Variants of an antibody Fv against a bacterial toxin

The target is a bacterial toxin with the sequence: MGVFALTLAAKNDLRGIARFTEERWGRAQRLHYLKGLDETFKILADSPRLGNPCDYIEPDLRKHPFQSHVVFYNCRSEEEIQVIRVLHKNMDTQYRMLLRHSET

The starting Fv, with its heavy chain (HC) and light chain (LC) each numbered sequentially, is: VH: QVQLVQSGAEVKKPGASVKVSCKASGYNFSFSEINWVRQAPGQGLEWMGWILPMNDDTDYAQKVQGRVTMTADTSTSTAYMDLRSLRSDDTAVYYCARLPGGVTDDDTDVWGQGTTVTVSS VL: DIVMTQTPLSLSVTPGQPASISCKSSQSVTDSDGNSFLYWYLQKPGQPPQLLIYEVSKRFSGVPDRFSGSGSGTDFTLKISRVEAEDVGIYYCMQGLKSPLTFGQGTKVEIK

A model of the two together, with the target as the first chain:
């Protein structure tokens, strides 16, 4: 079974997503959306090469969609990933990736 | 099987603090929120707040805002509720719980055994 | 905050007779998809609360079919078709639509 870890930036992304989801659609949708993200992270941890490469942004970076968001991650090993960001599909990805470096 | 096991009873004086622990097992601790609910003697149930262990996100009931801190340790699958500046009306049984949250087939309702906190002079 | 109001606050029931508990919410507990987040709990003496009914009318796993829930909008009812000695305790309704999660005051059910 693969494992995943989140960066500080990814944890903050989840907080924003959860707060926005509850405000718009209520507690049940917040819980459901977070459960779906957790399941997606587990799938990616079990099959790290599943997401599409994002070499334009950073070597070894991959992306995988989930509903209105895109999970950006890298592979730590055959059974371990690090979730770098979880960004809305309409966001400027290059700019947001640069911001994660300032938050380390 | 899903379990929540809480720390033992506490006796405190007014003005002190108490930290109740809640050890979870049998499920994905990091992505499932833990709710805290208390019950004063002879009174009803009062929701205090929740924490999501993965990112430490919390929401607190207005009545305890500013006096409560909820934390979690994902390495030990343990949640904590720290209540400060205790008053006699904080005397209650404190529960941690996974409360139902949606329309999914995986609705969960699991309660800890409760932790009695007595605040007396 | 959504206020949950239960009536009656106390019931004394002859064994085998029906019981009915009302719960009214101060505002809708229904989301935009039409799902209502209204729950019923039983707290037996000395125990944590246990879930009986979720989403207005769905029985939780292991709950006998003598328990039924109904209602819509802001008015909800729990019915026990034939009260048994093991049904003694305090019954609470709860809304789960939005934080803060709120409970009714409780209805104590006793056998006379």
């Amino acid at each position: 079974m693969g494992v995943f870890a989140l960066t500080l930036a990814a944890k903050n992304d989840l907080r924003g997503i959860a707060r926005f989801t509850e405000e718009r659609w209520g507690r049940a949708q917040r819980l459901h959306y977070l459960k779906g993200l957790d399941e997606t992270f587990k799938i990616l941890a079990d099959s790290p090469r599943l997401g599409n490469p994002c070499d334009y942004i950073e070597p070894d970076l991959r992306k995988h969609p989930f509903q209105s968001h895109v999970v950006f991650y890298n592979c730590r090993s055959e059974e371990e990933i690090q979730v770098i960001r979880v960004l809305h599909k309409n966001m400027d990805t290059q700019y947001r990736m640069l911001l994660r470096h300032s938050e380390t | 099987q899903v379990q929540l096991v809480q720390s033992g009873a506490e006796v405190k004086k007014p003005g002190a603090s108490v930290k109740v622990s809640c050890k979870a097992s049998g499920y994905n601790f990091s992505f499932s929120e833990i709710n805290w609910v208390r019950q004063a003697p002879g009174q009803g149930l009062e929701w205090m707040g929740w924490i999501l262990p993965m990112n430490d996100d919390t929401d607190y009931a207005q009545k305890v805002q500013g006096r409560v801190t909820m934390t979690a340790d994902t390495s030990t699958s343990t949640a904590y509720m720290d209540l400060r500046s205790l008053r006699s009306d904080d005397t209650a049984v404190y529960y941690c719980a996974r409360l139902p949250g949606g329309v999914t087939d995986d609705d969960t309702d699991v309660w800890g055994q409760g932790t009695t906190v007595t605040v007396s002079s | 905050d959504i206020v949950m109001t239960q009536t009656p606050l106390s019931l004394s029931v002859t064994p085998g007779q029906p019981a009915s508990i009302s719960c009214k919410s101060s505002q809708s507990v229904t989301d935009s998809d039409g799902n209502s987040f209204l729950y019923w709990y039983l707290q037996k003496p000395g125990q944590p609360p246990q879930l009986l009914i979720y989403e207005v009318s769905k029985r939780f796993s292991g709950v006998p079919d003598r328990f039924s829930g109904s209602g819509s909008g802001t008015d909800f009812t729990l019915k026990i078709s034939r009260v048994e000695a093991e049904d003694v305790g305090i019954y609470y309704c709860m809304q789960g639509l939005k934080s803060p999660l709120t409970f009714g005051q409780g209805t104590k059910v006793e056998i006379k």

Every structure and every effect on binding described here comes from computation, not experiment.

The first variant, HC N28R + LC G96W, takes the starting Fv as the reference. HC N28 hydrogen-bonds to toxin D38, and LC G96 grazes toxin R27. There is reason to expect that the pair makes binding far weaker. No reliable complex emerges. Both swaps add bulk, and either could be responsible.

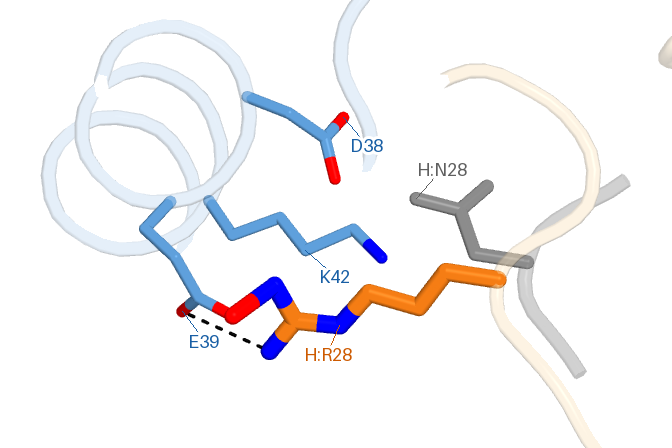
HC N28R near toxin D38, E39 and K42, with the old side chain gray, the new one orange and toxin residues blue. These views use one predicted model apiece and draw its polar contacts as dashes; the description keeps to bonds found in a majority of the models.

LC L101N replaces a leucine that rests against toxin R27. In the modelled complex, this is a strongly affinity-reducing change. The Fv has no dependable placement, which suggests that a polar amide cannot replace the nonpolar support leucine gives the arginine.

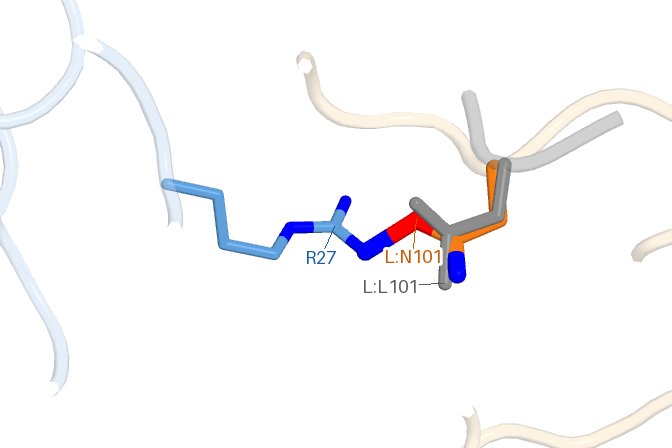
LC L101N beside toxin R27.

HC F31W + LC L101F enlarges a ring lying against toxin F4, L14, D38 and F41, along with the leucine at toxin R27. Against the reference, the pair is predicted to leave a much poorer binder. Its contacts are uncertain, though crowding at either site is plausible.

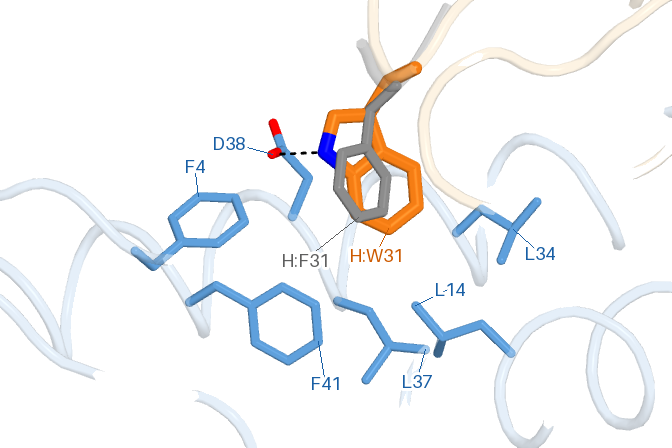
HC F31W among toxin F4, L14, L34, L37, D38 and F41.

HC D57P + HC T104I changes an aspartate salt-bridged to toxin R15 and R19, and a threonine that brushes toxin H32. Binding is expected to be far weaker, and its geometry is unresolved. Proline removes the charge and restricts the backbone, a likely cost, although the isoleucine may contribute.

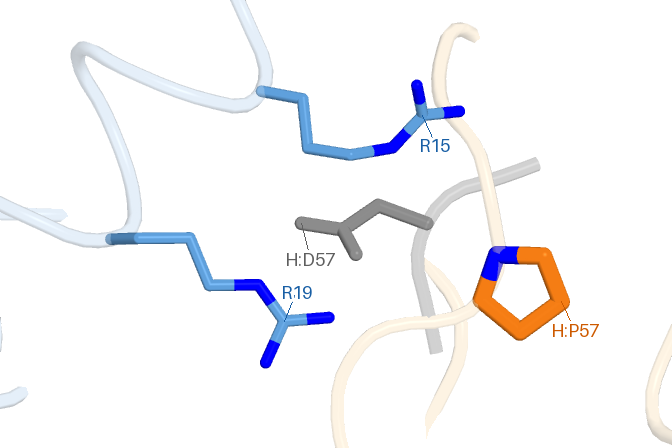
HC D57P, laid onto the reference pose, with toxin R15 and R19.

HC N35S shortens a residue in marginal contact with toxin R27. The swap is computed to reduce affinity sharply. No trustworthy pose results, and the faint original contact does not explain so large a loss.

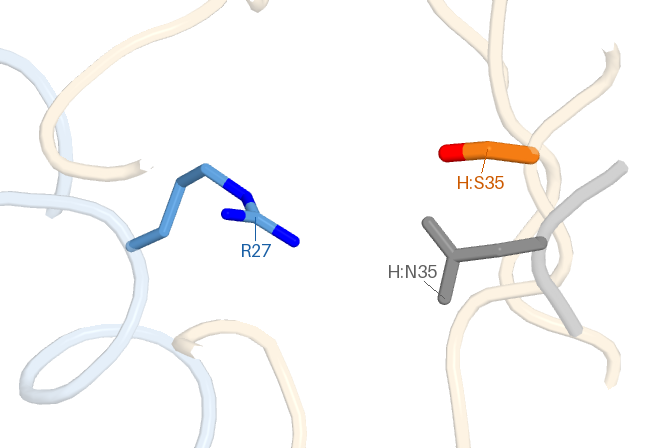
HC N35S near toxin R27.

LC K98Y + LC L101D alters a lysine that skims toxin E22 and R27, and the leucine against that same arginine. The predicted result is a much poorer binder with no settled orientation. Aspartate might seem a natural partner for arginine but, like asparagine, it may give up needed nonpolar contact. The tyrosine's share is unknown.

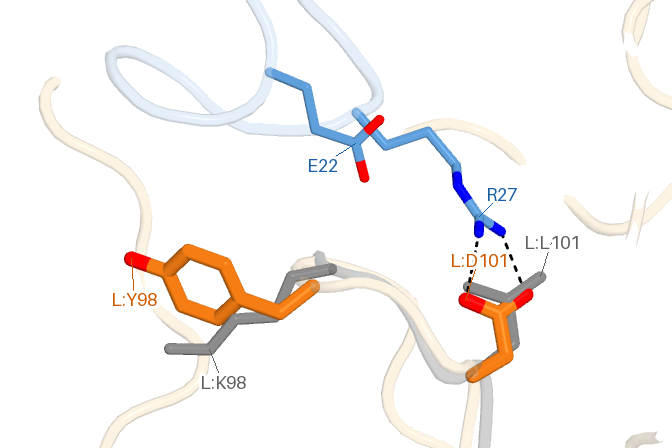
LC L101D and LC K98Y with toxin E22 and R27.

HC P100A replaces a CDR-H3 proline whose backbone hydrogen-bonds to toxin R27. There is reason to expect far weaker binding. The complex cannot be placed with confidence. Alanine keeps the backbone carbonyl, so the proline ring probably matters for holding the loop in shape.

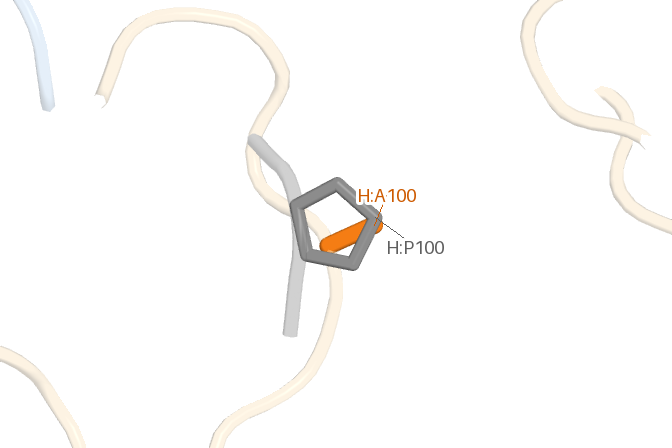
HC P100A, with no toxin residue close enough to draw.

In HC N28H + HC N55E, the first asparagine bonds to toxin D38. The second lies against toxin K11, bonds to its backbone, and uses its own backbone to bond to toxin R15. The variant is modelled as strongly affinity-reducing, with no clear pose. Glutamate may fit poorly where the shorter amide sat, but the swaps are not separated here.

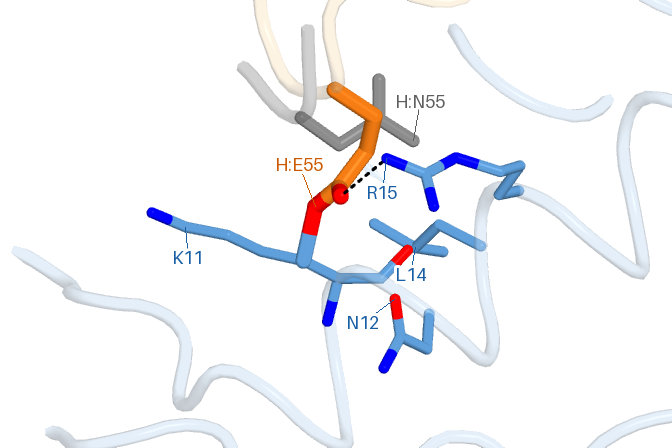
HC N55E among toxin K11, N12, L14 and R15.

HC N28H + HC L99D pairs the same swap at toxin D38 with one at a leucine that just reaches toxin R27. Binding is predicted to stay about the same, so the reference stands. HC H28 keeps the D38 bond and adds contact with toxin F4 and K42, which casts suspicion on HC N55E in the previous variant. HC D99 forms a salt bridge to toxin R27, and LC S99 gains a bond to toxin E22. However, HC E33 loses its own R27 bridge, so one acid may simply displace another.

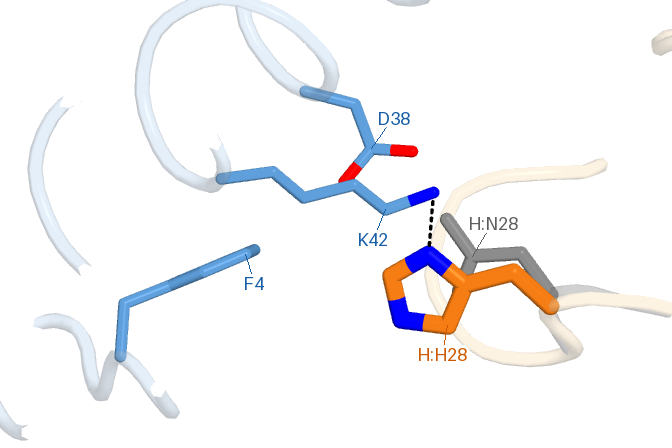
HC N28H with toxin F4, D38 and K42.

LC L101W puts an indole in place of the leucine beside toxin R27. The expectation is much weaker binding. No convincing complex forms in the model, probably because the space is too tight for a large ring.

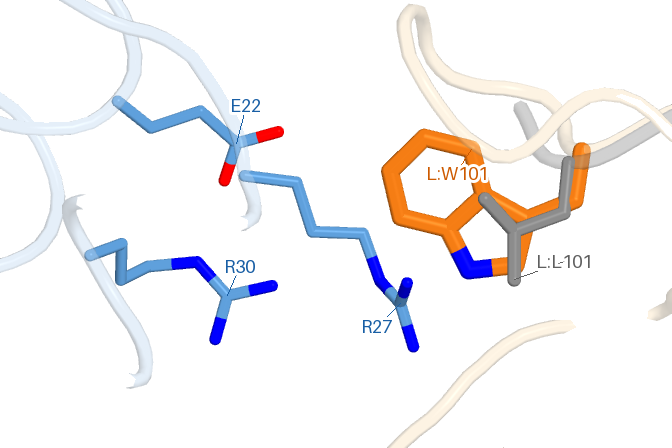
LC L101W, laid onto the reference pose, with toxin E22, R27 and R30.

HC M54Q + HC T104L changes a methionine nestled against toxin F4 and L6, and the threonine at the edge of toxin H32. This is computed to be a heavily affinity-reducing change, and the new contacts cannot be read. A polar amide may suit that hydrophobic patch badly, though the leucine cannot be cleared.

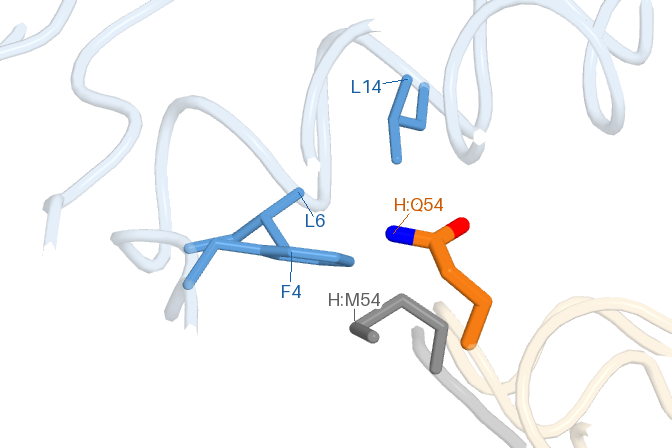
HC M54Q, laid onto the reference pose, with toxin F4, L6 and L14.

HC E33D + HC D106T shortens a glutamate that bridges to toxin R27 and R30 and touches L31, and removes an acid with no steady toxin contact. Against the reference, the Fv is predicted to be a far poorer binder, without a reliable pose. Either shorter reach or a disturbed CDR-H3 could account for it.

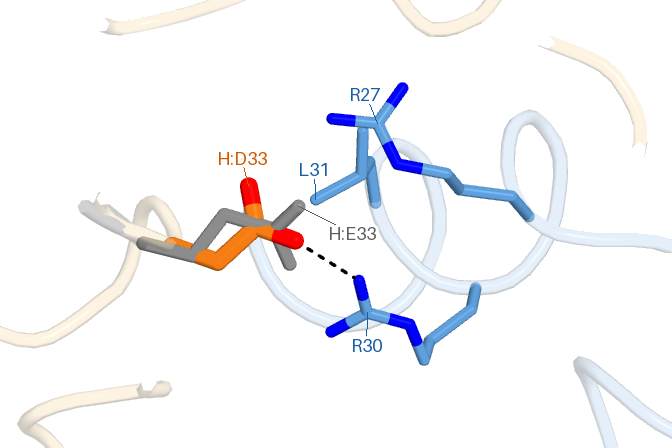
HC E33D with toxin R27, R30 and L31.

HC G101P + LC K98N replaces a glycine in light contact with toxin R27, A28 and L31, and the lysine near toxin E22 and R27. There is reason to expect far weaker binding. The arrangement is uncertain. A second consecutive proline might distort CDR-H3, but its effect is not isolated.

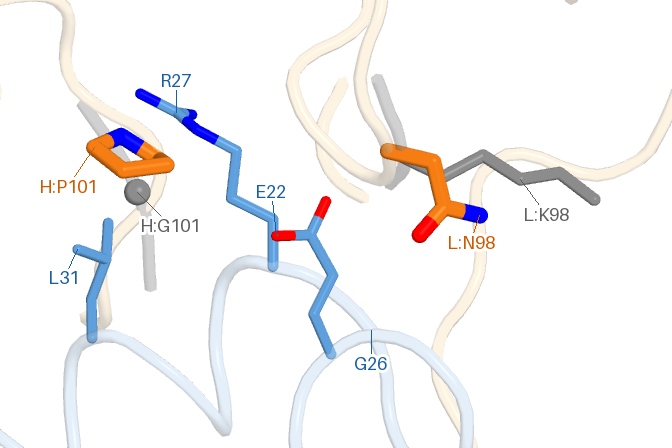
HC G101P and LC K98N with toxin E22, G26, R27 and L31.

HC G101Y + LC L101V changes that same glycine and trims the leucine against toxin R27. In the modelled complex, this is an affinity-enhancing change, and the variant becomes the reference. HC Y101 lies against toxin R27 and L31, while LC V101 keeps the R27 contact. HC F31 leaves toxin F4, L14 and F41 for L31, L34 and K35. The tyrosine plausibly covers helix surface that glycine left open, although the gain belongs to the pair.

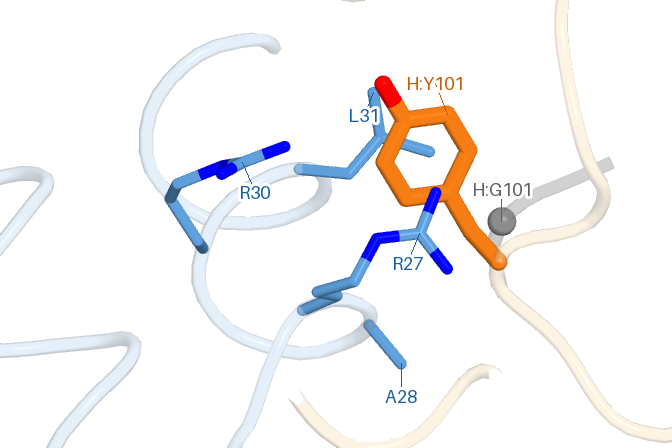
HC G101Y with toxin R27, A28, R30 and L31.

HC E33D now comes alone, at the glutamate bridging to toxin R27 and R30. It is predicted to give a better binder and is carried into the reference. Aspartate keeps both bridges. HC S30 gains a bond to toxin D38, HC D59 gains a bridge to toxin R19, and HC N55 moves from toxin R15 to K11. The shorter acid may let the neighbouring loops settle more favorably. Its earlier loss could therefore reflect HC D106T or the different background.

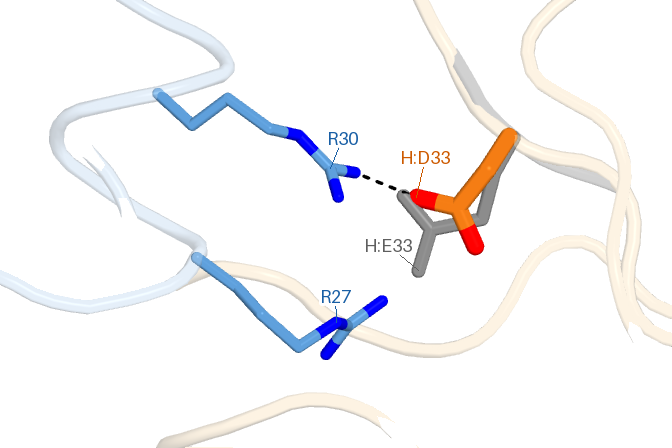
HC E33D with toxin R27 and R30.

HC L99R + HC Y101W changes the leucine bordering toxin R27, and the tyrosine, which now bonds to toxin R30 as well as covering R27 and L31. Binding is expected to be far weaker, with no credible pose. Arginine brings positive charge toward toxin R27 and tryptophan lacks the hydroxyl, so either could hurt.

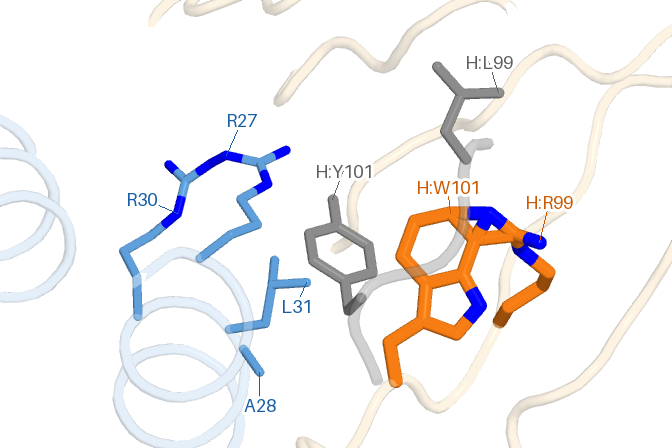
HC Y101W and HC L99R with toxin R27, A28, R30 and L31.

LC S99A + LC V101I alters a serine that bonds to toxin E22 through both side chain and backbone, and the valine against toxin R27. The computed effect is a large reduction in affinity, and the contacts are undetermined. Losing the hydroxyl is one likely cause. Isoleucine may also fit less well, although the equally large leucine was accommodated earlier.

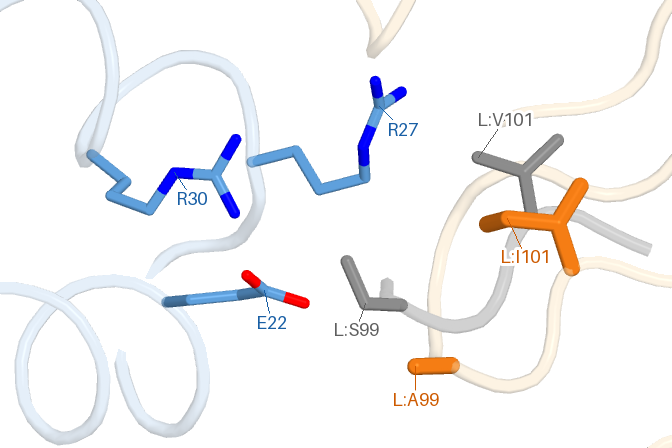
LC S99A and LC V101I, laid onto the reference pose, with toxin E22, R27 and R30.

HC W50E + HC L99D places acids at a tryptophan that grazes toxin R19 and R30, and at the leucine near toxin R27. Against the reference, the pair is predicted to leave a much poorer binder. Both acids bridge to R27, and HC E50 also reaches R30, but it sits close to the like-charged toxin E22. The pose shifts, HC S30 loses toxin D38, and HC F31 loses toxin L31 and L34. Repulsion and lost packing appear to outweigh the new salt bridges.

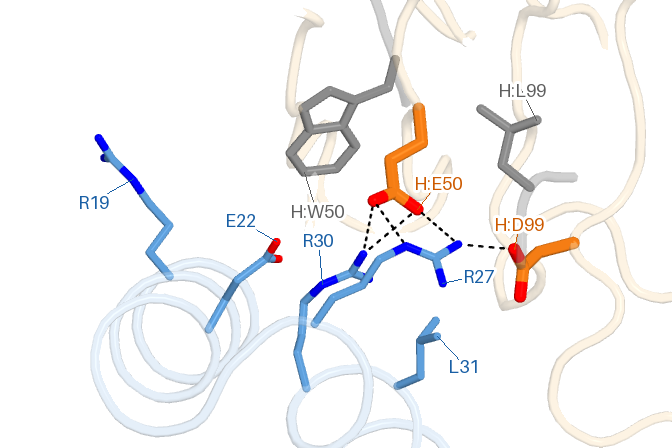
HC W50E and HC L99D with toxin R19, E22, R27, R30 and L31.

The best design overall carries HC E33D + HC G101Y + LC L101V. It has a confidently modelled interface and is predicted to bind far better than the start. Its sequence is: VH: QVQLVQSGAEVKKPGASVKVSCKASGYNFSFSDINWVRQAPGQGLEWMGWILPMNDDTDYAQKVQGRVTMTADTSTSTAYMDLRSLRSDDTAVYYCARLPYGVTDDDTDVWGQGTTVTVSS VL: DIVMTQTPLSLSVTPGQPASISCKSSQSVTDSDGNSFLYWYLQKPGQPPQLLIYEVSKRFSGVPDRFSGSGSGTDFTLKISRVEAEDVGIYYCMQGLKSPVTFGQGTKVEIK

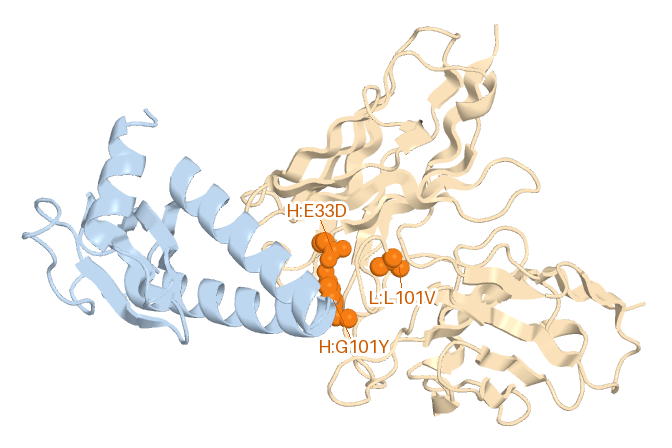
The whole final complex, with the toxin pale blue, the Fv pale orange and side chains that differ from the start as orange spheres.

The predictions favor a binder organized around toxin R27 and R30. A short acid at HC 33 pairs with both, and the backbones of HC P100, LC G96 and LC L97 bond to R27. Tyrosine at HC 101 and a compact aliphatic residue at LC 101, favored as a pair, supply the packing.

Around that center, the modelled interface uses hydrophobic HC F31, L52 and M54 on the helical surface formed by toxin L14, L31, L34, L37 and F41. The acids HC D56, D57 and D59 meet toxin K11, R15 and R19. Small polar side chains serve the toxin's acids, with HC N28 and S30 at D38 and LC S99 at E22.

The predictions disfavor polar or aromatic residues at LC 101, alanine for HC P100 and serine for HC N35. Paired swaps also caution against new prolines in the contact loops and positive charge near toxin R27. Extra acids around that arginine bring no predicted gain in the variants where they displace an existing bridge or approach toxin E22.